# Substitutions in a minibinder against a bacterial hemerythrin-like protein

The target is a bacterial hemerythrin-like metal-binding domain-containing protein: MAIEWRTSYEIGVKQIDMQHKALFDKINDLLEACNSNKGKEEVINTINFLGDYVVTHFADEEKLQRESGYPEYAGHKAAHDKFVKDYESLKTRFEQEGISLNFVFTVNKVIVDWLIKHIGNADKAFGDFLKAKG

The starting binder is a 65-residue minibinder: MSKPTREEMRELVEETISDAFDEARRRLREAGGNPELREQALISLLMTSLKTNLYYMQFMAEQNQ

Folding the sequences together gives this model.
Amino acid sequence: MAIEWRTSYEIGVKQIDMQHKALFDKINDLLEACNSNKGKEEVINTINFLGDYVVTHFADEEKLQRESGYPEYAGHKAAHDKFVKDYESLKTRFEQEGISLNFVFTVNKVIVDWLIKHIGNADKAFGDFLKAKG
Amino acid sequence: MSKPTREEMRELVEETISDAFDEARRRLREAGGNPELREQALISLLMTSLKTNLYYMQFMAEQNQ
């Protein structure tokens, strides 16, 4: 069963909204990789694609925040940097242990913590700033 | 039936995740050192736990509060 993108998640910035929708698609790819029983390599490859896409998304969003003068840019970037560090720890853990209970726990924490805090709160605040600006 | 409260949903999600980890630990004990059985148990746990947490996230986002 897949998670669904909803237009209510949109923040009003076309590029960012498209990227958020693509992130949902990549999360659904991860769920399918797990469900397909094709082994840990398919799962980790899908996690790597998701992480690479998130990094690109962060860079694009940070550029827009700097260009618009978003006052909460520093805090927003700090949250992005924490995700990147946590994601890098996931890759290192997989290289050392493969899939383990700790790896599963960490993937859940990183993916869920990022999505709840980032899309539902932080990115919405940026969208609201842009609407108020103009 | 009315929607569960945020607290009720959080408790349900936490219980579901806890149960999934307990089941995975049981499967890992039964698998011993068999790498294929261990991998299967852990991928299944990842699927169940991620799916449960992601639905919780969508529930919370839709509360928009």
């Amino acid at each position: 069963m897949a998670i669904e993108w909803r237009t209510s998640y949109e923040i009003g910035v076309k590029q960012i909204d498209m990227q958020h929708k693509a992130l949902f698609d990549k999360i659904n790819d991860l769920l399918e990789a797990c469900n397909s029983n094709k082994g840990k390599e398919e799962v980790i490859n899908t996690i790597n694609f998701l992480g690479d896409y998130v990094v690109t998304h962060f860079a694009d969003e940070e550029k827009l925040q700097r260009e618009s003068g978003y006052p909460e840019y520093a805090g927003h970037k700090a949250a992005h940097d924490k995700f990147v560090k946590d994601y890098e720890s996931l890759k290192t853990r997989f290289e050392q242990e493969g899939i383990s209970l700790n790896f599963v726990f960490t993937v859940n924490k990183v993916i869920v913590d990022w999505l709840i805090k980032h899309i539902g709160n932080a990115d919405k605040a940026f969208g609201d700033f842009l609407k108020a600006k103009g | 039936m009315s929607k569960p409260t945020r607290e009720e949903m959080r408790e349900l999600v936490e219980e579901t995740i806890s149960d999934a980890f307990d089941e995975a630990r049981r499967r890992l004990r039964e698998a011993g050192g068999n790498p294929e059985l261990r991998e299967q148990a852990l991928i299944s746990l990842l699927m169940t736990s991620l799916k449960t947490n992601l639905y919780y996230m969508q529930f919370m986002a839709e509360q928009n509060q």

The binder's second helix lies across a largely helical site, from the target's K40 and I99, past N108, to its N-terminal segment around R6 and Y9. The binder's first helix reaches the target's L101 and F105.

All structures and binding outcomes here come from computation, not from measurement. Each round is compared with the parent sequence, the best design up to that point.

## Round 1: F to I at position 21

Q: The binder's F21, in the first helix, rests against the target's L101 and F105. Would changing it to I disrupt binding?

A: Yes, predicted binding is badly disrupted, and the parent stays. I21 keeps F105 but loses L101, probably because it is too short to span both.

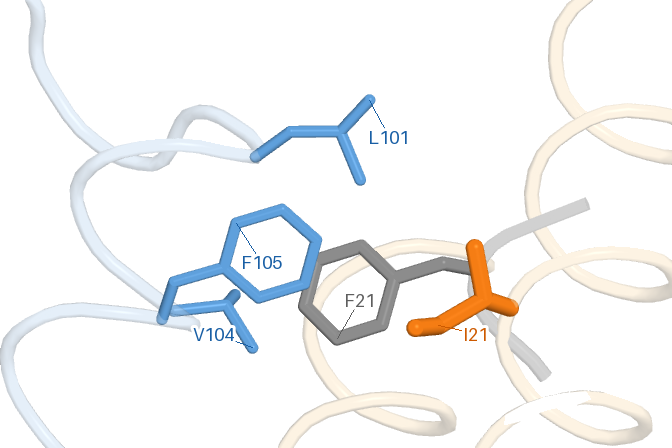
F to I at position 21 beside the target's L101, V104 and F105, with the old side chain gray, the new one orange and target residues blue. Dashes in these pictures mark polar contacts in a single prediction; the text follows the consensus of the predictions, so the two can differ.

## Round 2: L to K at position 46, Q to N at position 58

Q: In the second helix, L46 touches the target's C34, V104 and V107, while Q58 hydrogen-bonds to its Y9 and E4 backbone. Is binding preserved, improved or reduced following these substitutions?

A: Greatly reduced, the model predicts, so both are dropped. No reliable bound structure emerges. A charge in a nonpolar patch and a shorter hydrogen-bonding arm could each contribute.

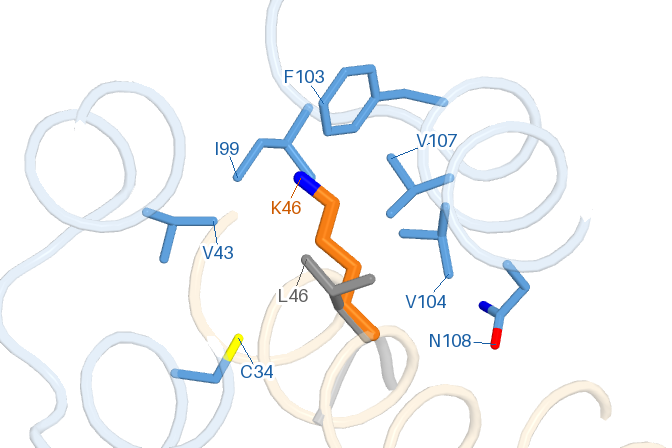
L to K at position 46, overlaid on the parent's pose, near the target's C34, V104 and V107.

## Round 3: K to G at position 51

Q: The binder's K51 leans on the target's M1. Assume G replaces it. Is binding predicted to drop?

A: Yes, it is predicted to drop steeply, and K stays. The binder's placement becomes uncertain. Glycine removes the side chain and may also destabilize the helix.

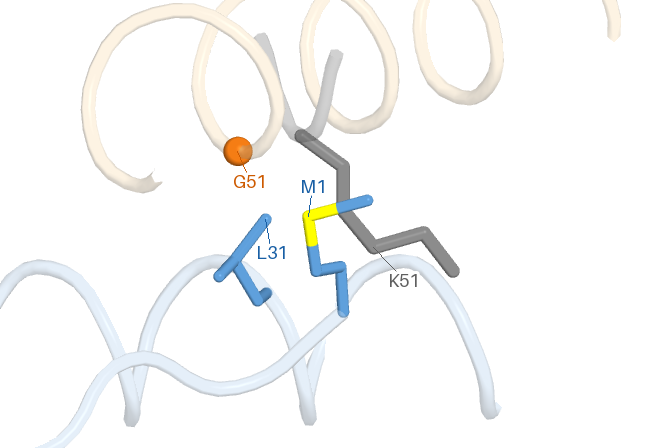
K to G at position 51, with the target's M1 and L31.

## Round 4: S to N at position 49, E to V at position 62

Q: S49 hydrogen-bonds to the target's N108, and E62 forms a salt bridge with its R6. What is the binding consequence of this pair of substitutions?

A: Much weaker predicted binding, so the parent stands. The model finds no convincing arrangement. Valine cannot form the salt bridge and asparagine may fit poorly beside N108, but their effects are not separated.

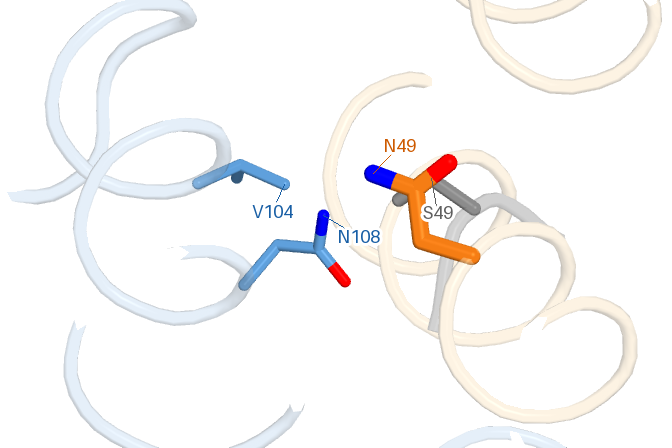
S to N at position 49, with the target's V104 and N108.

## Round 5: L to M at positions 42 and 45

Q: L42 lies against the target's I99, S100 and L101, and L45 against its V104. Should methionine at these two positions be avoided?

A: As a pair, yes: predicted binding drops, and both leucines stay. M42 keeps the same partners, while M45 only grazes the target's L101 and V104. Flexible methionine may fit less snugly than leucine.

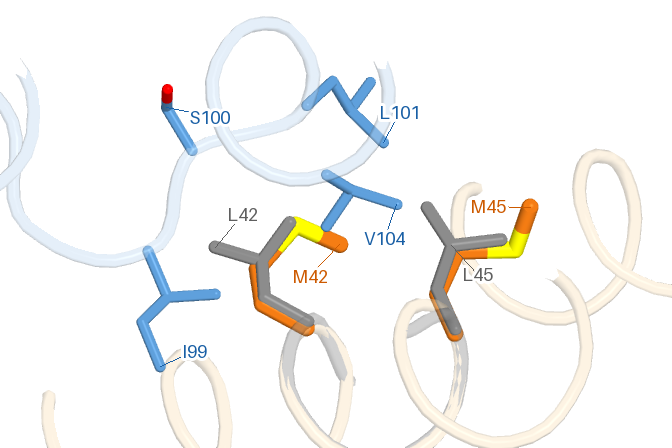
L to M at positions 42 and 45, with the target's I99, S100, L101 and V104.

## Round 6: Q to L at position 40, L to F at position 42

Q: The binder's Q40 just brushes the target's N37, and L42 covers its I99 to L101. Suppose both substitutions are present. Does this become a poorer binder?

A: Yes, a far poorer one in the prediction, and neither is kept. With no dependable structure for the complex, contacts cannot show which substitution is responsible.

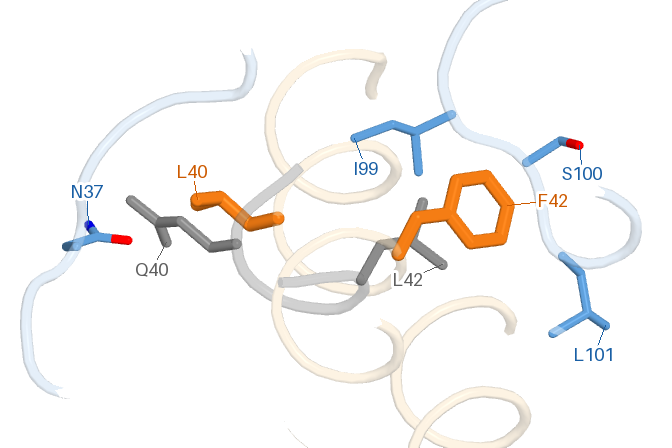
Q to L at position 40 and L to F at position 42, with the target's N37, I99, S100 and L101.

## Round 7: E to T at position 39

Q: The binder's E39 sits against the target's G39 and K40 and hydrogen-bonds to the K40 backbone. Would T here disrupt binding?

A: Yes, modelled binding is severely disrupted, so E remains. T39 only skims the target's K40 and I99, and the hydrogen bond is gone. The binder's I43 and M57 also lose contacts, suggesting that glutamate helps seat the whole helix.

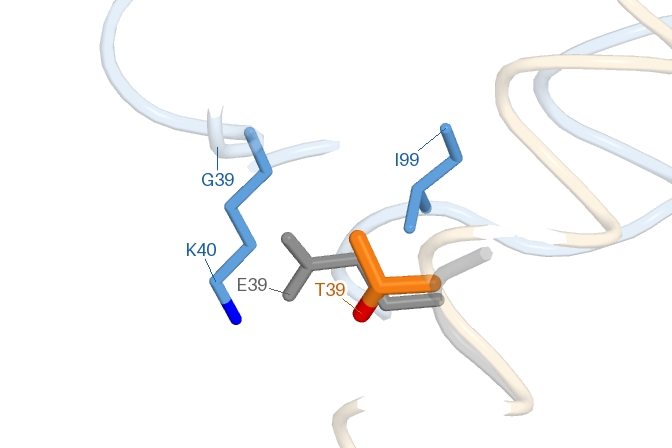
E to T at position 39, with the target's G39, K40 and I99.

## Round 8: L to Y at position 50

Q: L50 nestles among the target's L30, V107, N108 and I111, and its backbone hydrogen-bonds to N108. Is binding preserved, improved or reduced with Y?

A: Sharply reduced, by prediction, and the parent is unchanged. The variant has no trustworthy bound position. Tyrosine's ring and hydroxyl probably suit this mostly nonpolar pocket poorly.

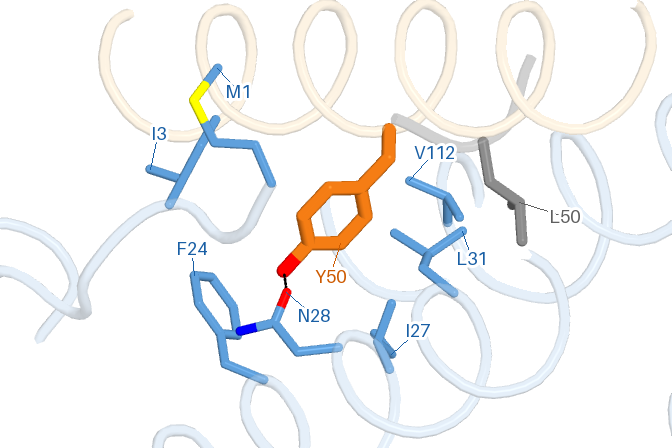
L to Y at position 50, with target residues including I27, L31 and V112.

## Round 9: L to T at position 42, L to S at position 50

Q: L42 meets the target's I99 to L101, and L50 its pocket around L30 and I111. Assume both substitutions are introduced. Is binding predicted to drop?

A: Yes, it is predicted to fall a long way, and both are discarded. The model cannot settle on a complex. Small polar side chains likely leave both hydrophobic patches underfilled.

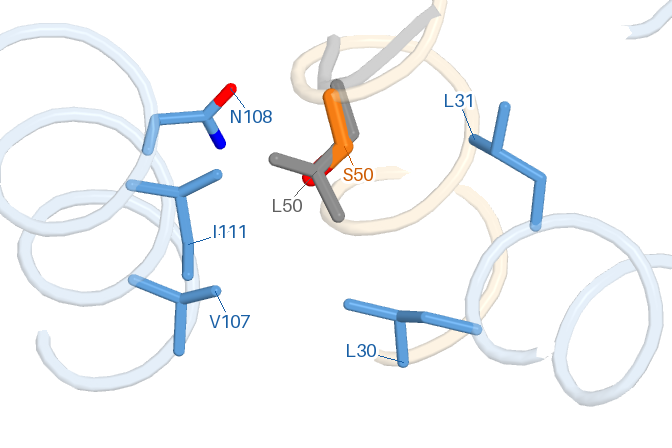
L to S at position 50, overlaid on the parent's pose, with the target's L30, L31, V107, N108 and I111.

## Round 10: L to Y at position 45

Q: The binder's L45 touches the target's V104. How does the Y variant's binding sum up?

A: Predicted binding is heavily reduced, so L stays. The docking is no longer reliable. Taken with the methionine variant, this suggests a preference for compact, branched leucine here.

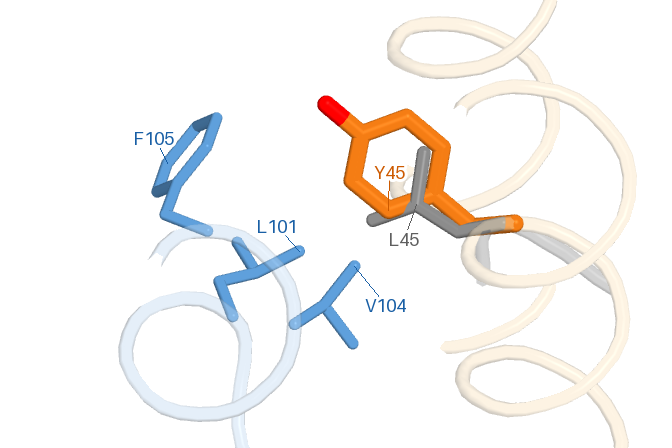
L to Y at position 45, with the target's L101, V104 and F105.

## Round 11: L to K at position 42, E to R at position 62

Q: L42 rests on the target's I99 to L101, and E62 pairs with its R6. Should this combination be avoided?

A: Yes, computed binding drops steeply, and the parent is retained. No credible complex is found. Lysine brings charge to a hydrophobic patch and arginine would face another positive charge, so either could be costly.

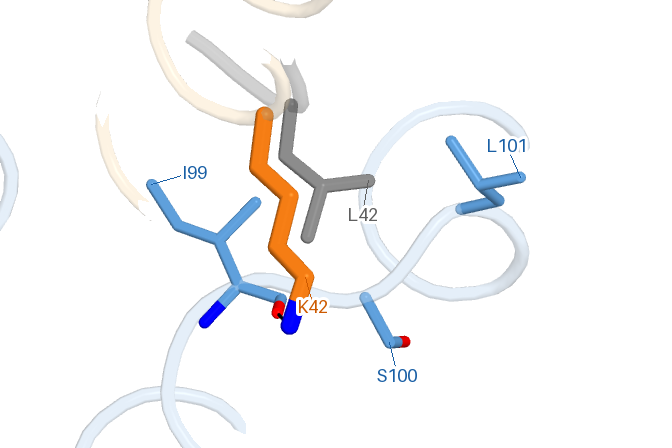
L to K at position 42, with the target's I99, S100 and L101.

## Round 12: A to M at position 61

Q: A61, late in the second helix, makes only glancing contact with the target's Y9. Suppose M is present. Does this become a poorer binder?

A: No, it is predicted to be a better one, and it becomes the parent sequence. M61 settles against the target's Y9 and I119. Its longer nonpolar chain appears to fill space that alanine leaves empty.

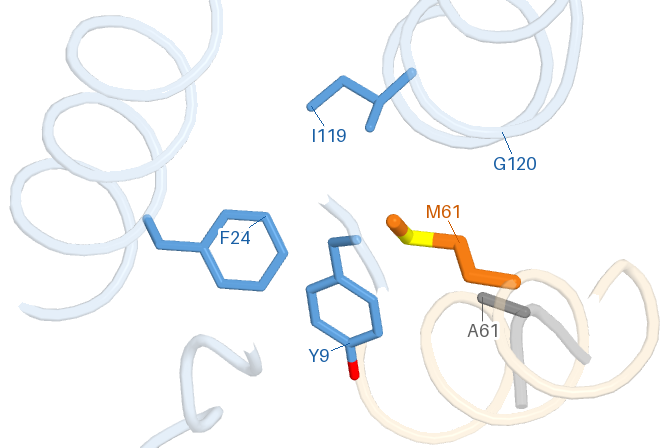
A to M at position 61, with the target's Y9, F24, I119 and G120.

## Round 13: E to S at position 39, L to E at position 42

Q: E39 hydrogen-bonds to the target's K40 backbone, and L42 contacts its I99 to L101. Would these substitutions disrupt binding?

A: Yes, predicted binding suffers greatly, so neither is adopted. S39 touches K40 without the hydrogen bond. E42 keeps I99 and S100, but both it and the binder's F21 lose L101. Polar and hydrophobic anchoring probably weaken together.

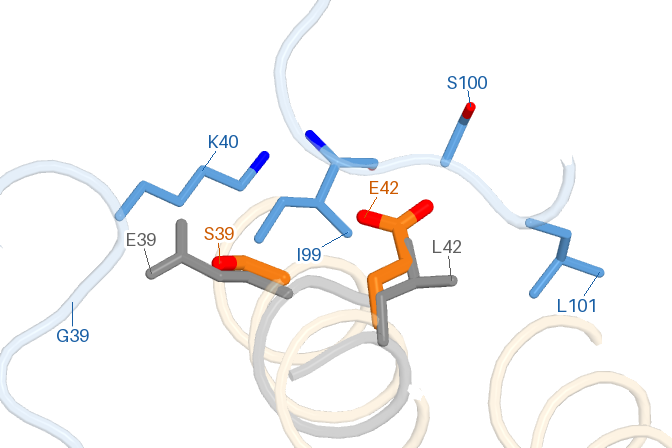
E to S at position 39 and L to E at position 42, with the target's K40, I99, S100 and L101.

## Round 14: S to M at position 49, L to M at position 54

Q: S49 hydrogen-bonds to the target's N108, and L54 lies against its I3, I27 and L31. Is binding preserved, improved or reduced with two methionines?

A: Strongly reduced in the model, and the parent holds. M49 touches the target's F105 and N108 but makes no hydrogen bond, and M54 loses L31. The binder's L50, M57 and M61 also lose contacts, hinting at a shifted helix.

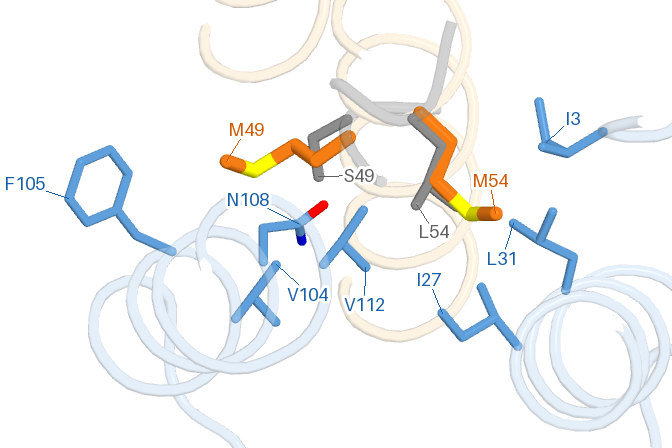
S to M at position 49 and L to M at position 54, with the target's I3, I27, L31, F105 and N108.

## Round 15: E to W at position 39, Q to H at position 58

Q: E39 hydrogen-bonds to the target's K40 backbone, while Q58 touches its I3 and bonds to Y9 and the E4 backbone. Assume both substitutions are made. Is binding predicted to drop?

A: Yes, a large drop is predicted, so both are left behind. W39 touches the target's K40, V43 and I99, and H58 meets R6 and keeps the Y9 bond. Both bonds to the target's backbone vanish, and the new packing apparently cannot compensate.

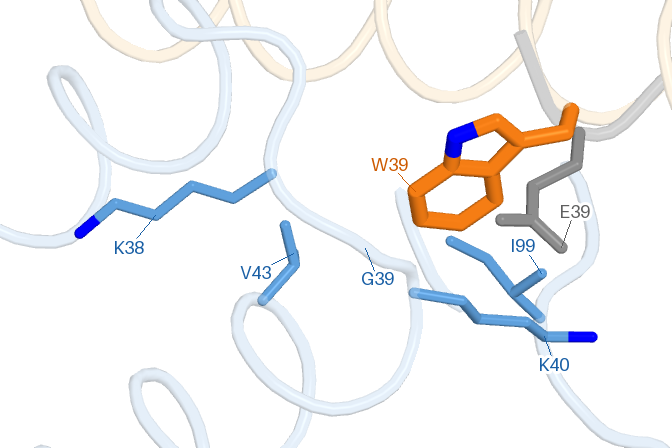
E to W at position 39, with the target's G39, K40, V43 and I99.

## Round 16: L to F at position 54

Q: L54 contacts the target's I3, I27 and L31. What is the binding consequence of F here?

A: Predicted binding is about the same, so the parent keeps L. F54 adds the target's I111, V112 and L115, while the binder's L50 loses L31 and I111 and gains V107. The ring seems to fit, but may partly take over its neighbor's role.

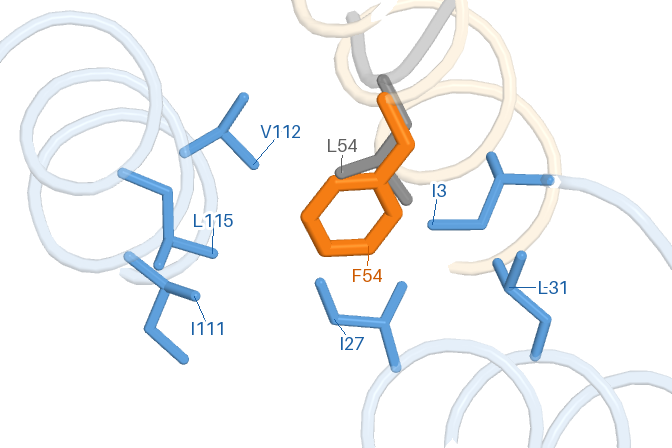
L to F at position 54, with the target's I3, I27, L31, I111, V112 and L115.

## Round 17: F to W at position 21, M to A at position 57

Q: In the current parent, F21 touches the target's L101, and M57 its L115 and I116. Should these substitutions be avoided?

A: No, together they boost predicted binding and form the new parent sequence. W21 spans the target's L101, V104 and F105, while A57 keeps only I116, and the binder's L54 gains V112. The broader ring may cover its patch better, or alanine may let the helix settle; neither is tested alone.

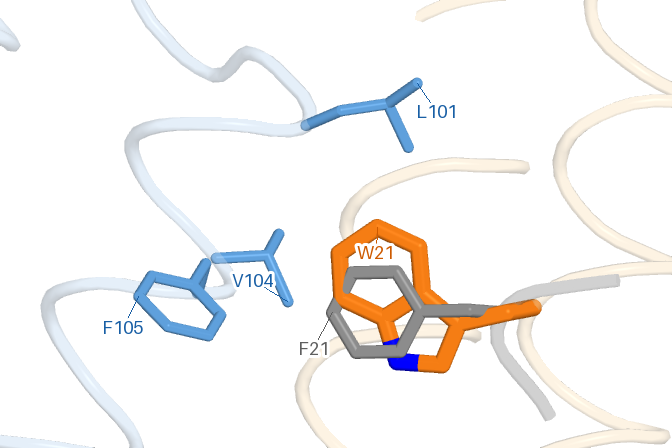
F to W at position 21, with the target's L101, V104 and F105.

## Round 18: Q to R at position 58

Q: Q58 lies against the target's Y9 and hydrogen-bonds to it and to the E4 backbone. Suppose R is present. Does this become a poorer binder?

A: Yes, the model expects a poorer one, and Q stays. R58 loses both hydrogen bonds and sits near the target's R6, where like charges probably repel.

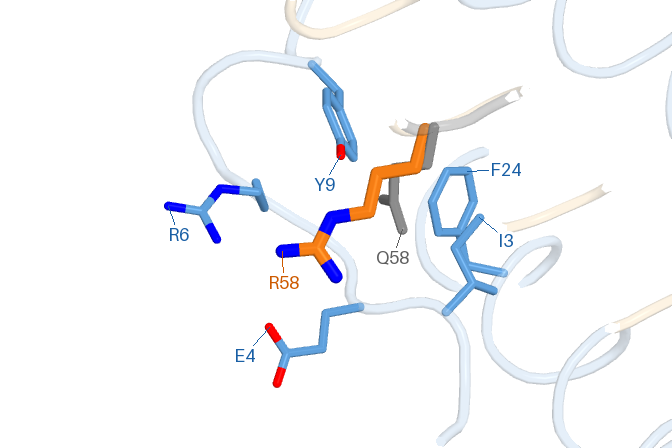
Q to R at position 58, with the target's E4, R6 and Y9.

## Round 19: E to A at position 30, L to F at position 42

Q: E30, in the first helix, has no consistent target contact, and L42 covers the target's I99 to L101. Would these substitutions disrupt binding?

A: Yes, predicted binding weakens, and the parent stays. A30 also stays clear of the target, and F42 keeps leucine's partners, though the binder's L28 loses L101. The ring may crowd that neighbor, but the contacts do not settle the cause.

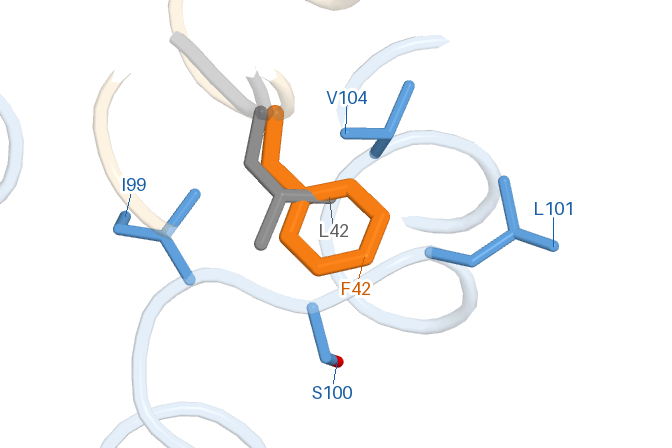
L to F at position 42, with the target's I99, S100, L101 and V104.

## The resulting design

The best design overall comes from round 17: MSKPTREEMRELVEETISDAWDEARRRLREAGGNPELREQALISLLMTSLKTNLYYAQFMMEQNQ

It carries F to W at position 21, M to A at position 57 and A to M at position 61. It is predicted to bind far better than the starting binder, with a confidently modelled interface.

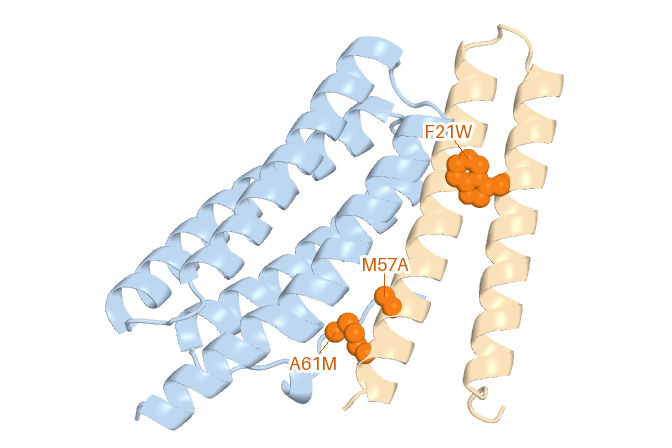
The whole final complex, with the target pale blue, the binder pale orange and side chains that differ from the start as orange spheres.

## What this target wants from a binder

The predictions favor a hydrophobic helix face, with leucine at binder positions 42, 45, 46 and 50, and leucine or phenylalanine at 54. The binder's L28, I43 and M47 also contact the target but are never varied. A large aromatic at 21 suits the target's L101, V104 and F105, with tryptophan favored alongside alanine at 57. Methionine at 61 reaches the target's Y9, L115, I119 and G120.

The predictions also favor keeping the polar anchors: the binder's E39 to the target's K40 backbone, S49 and N53 to N108, Q58 to Y9 and the E4 backbone, and E62 to R6.

They disfavor tyrosine at 45 or 50, glycine at 51, isoleucine at 21, threonine at 39 and positive charge near the target's R6. Charged or small polar residues on the hydrophobic face also look unfavorable, though that evidence comes from paired substitutions.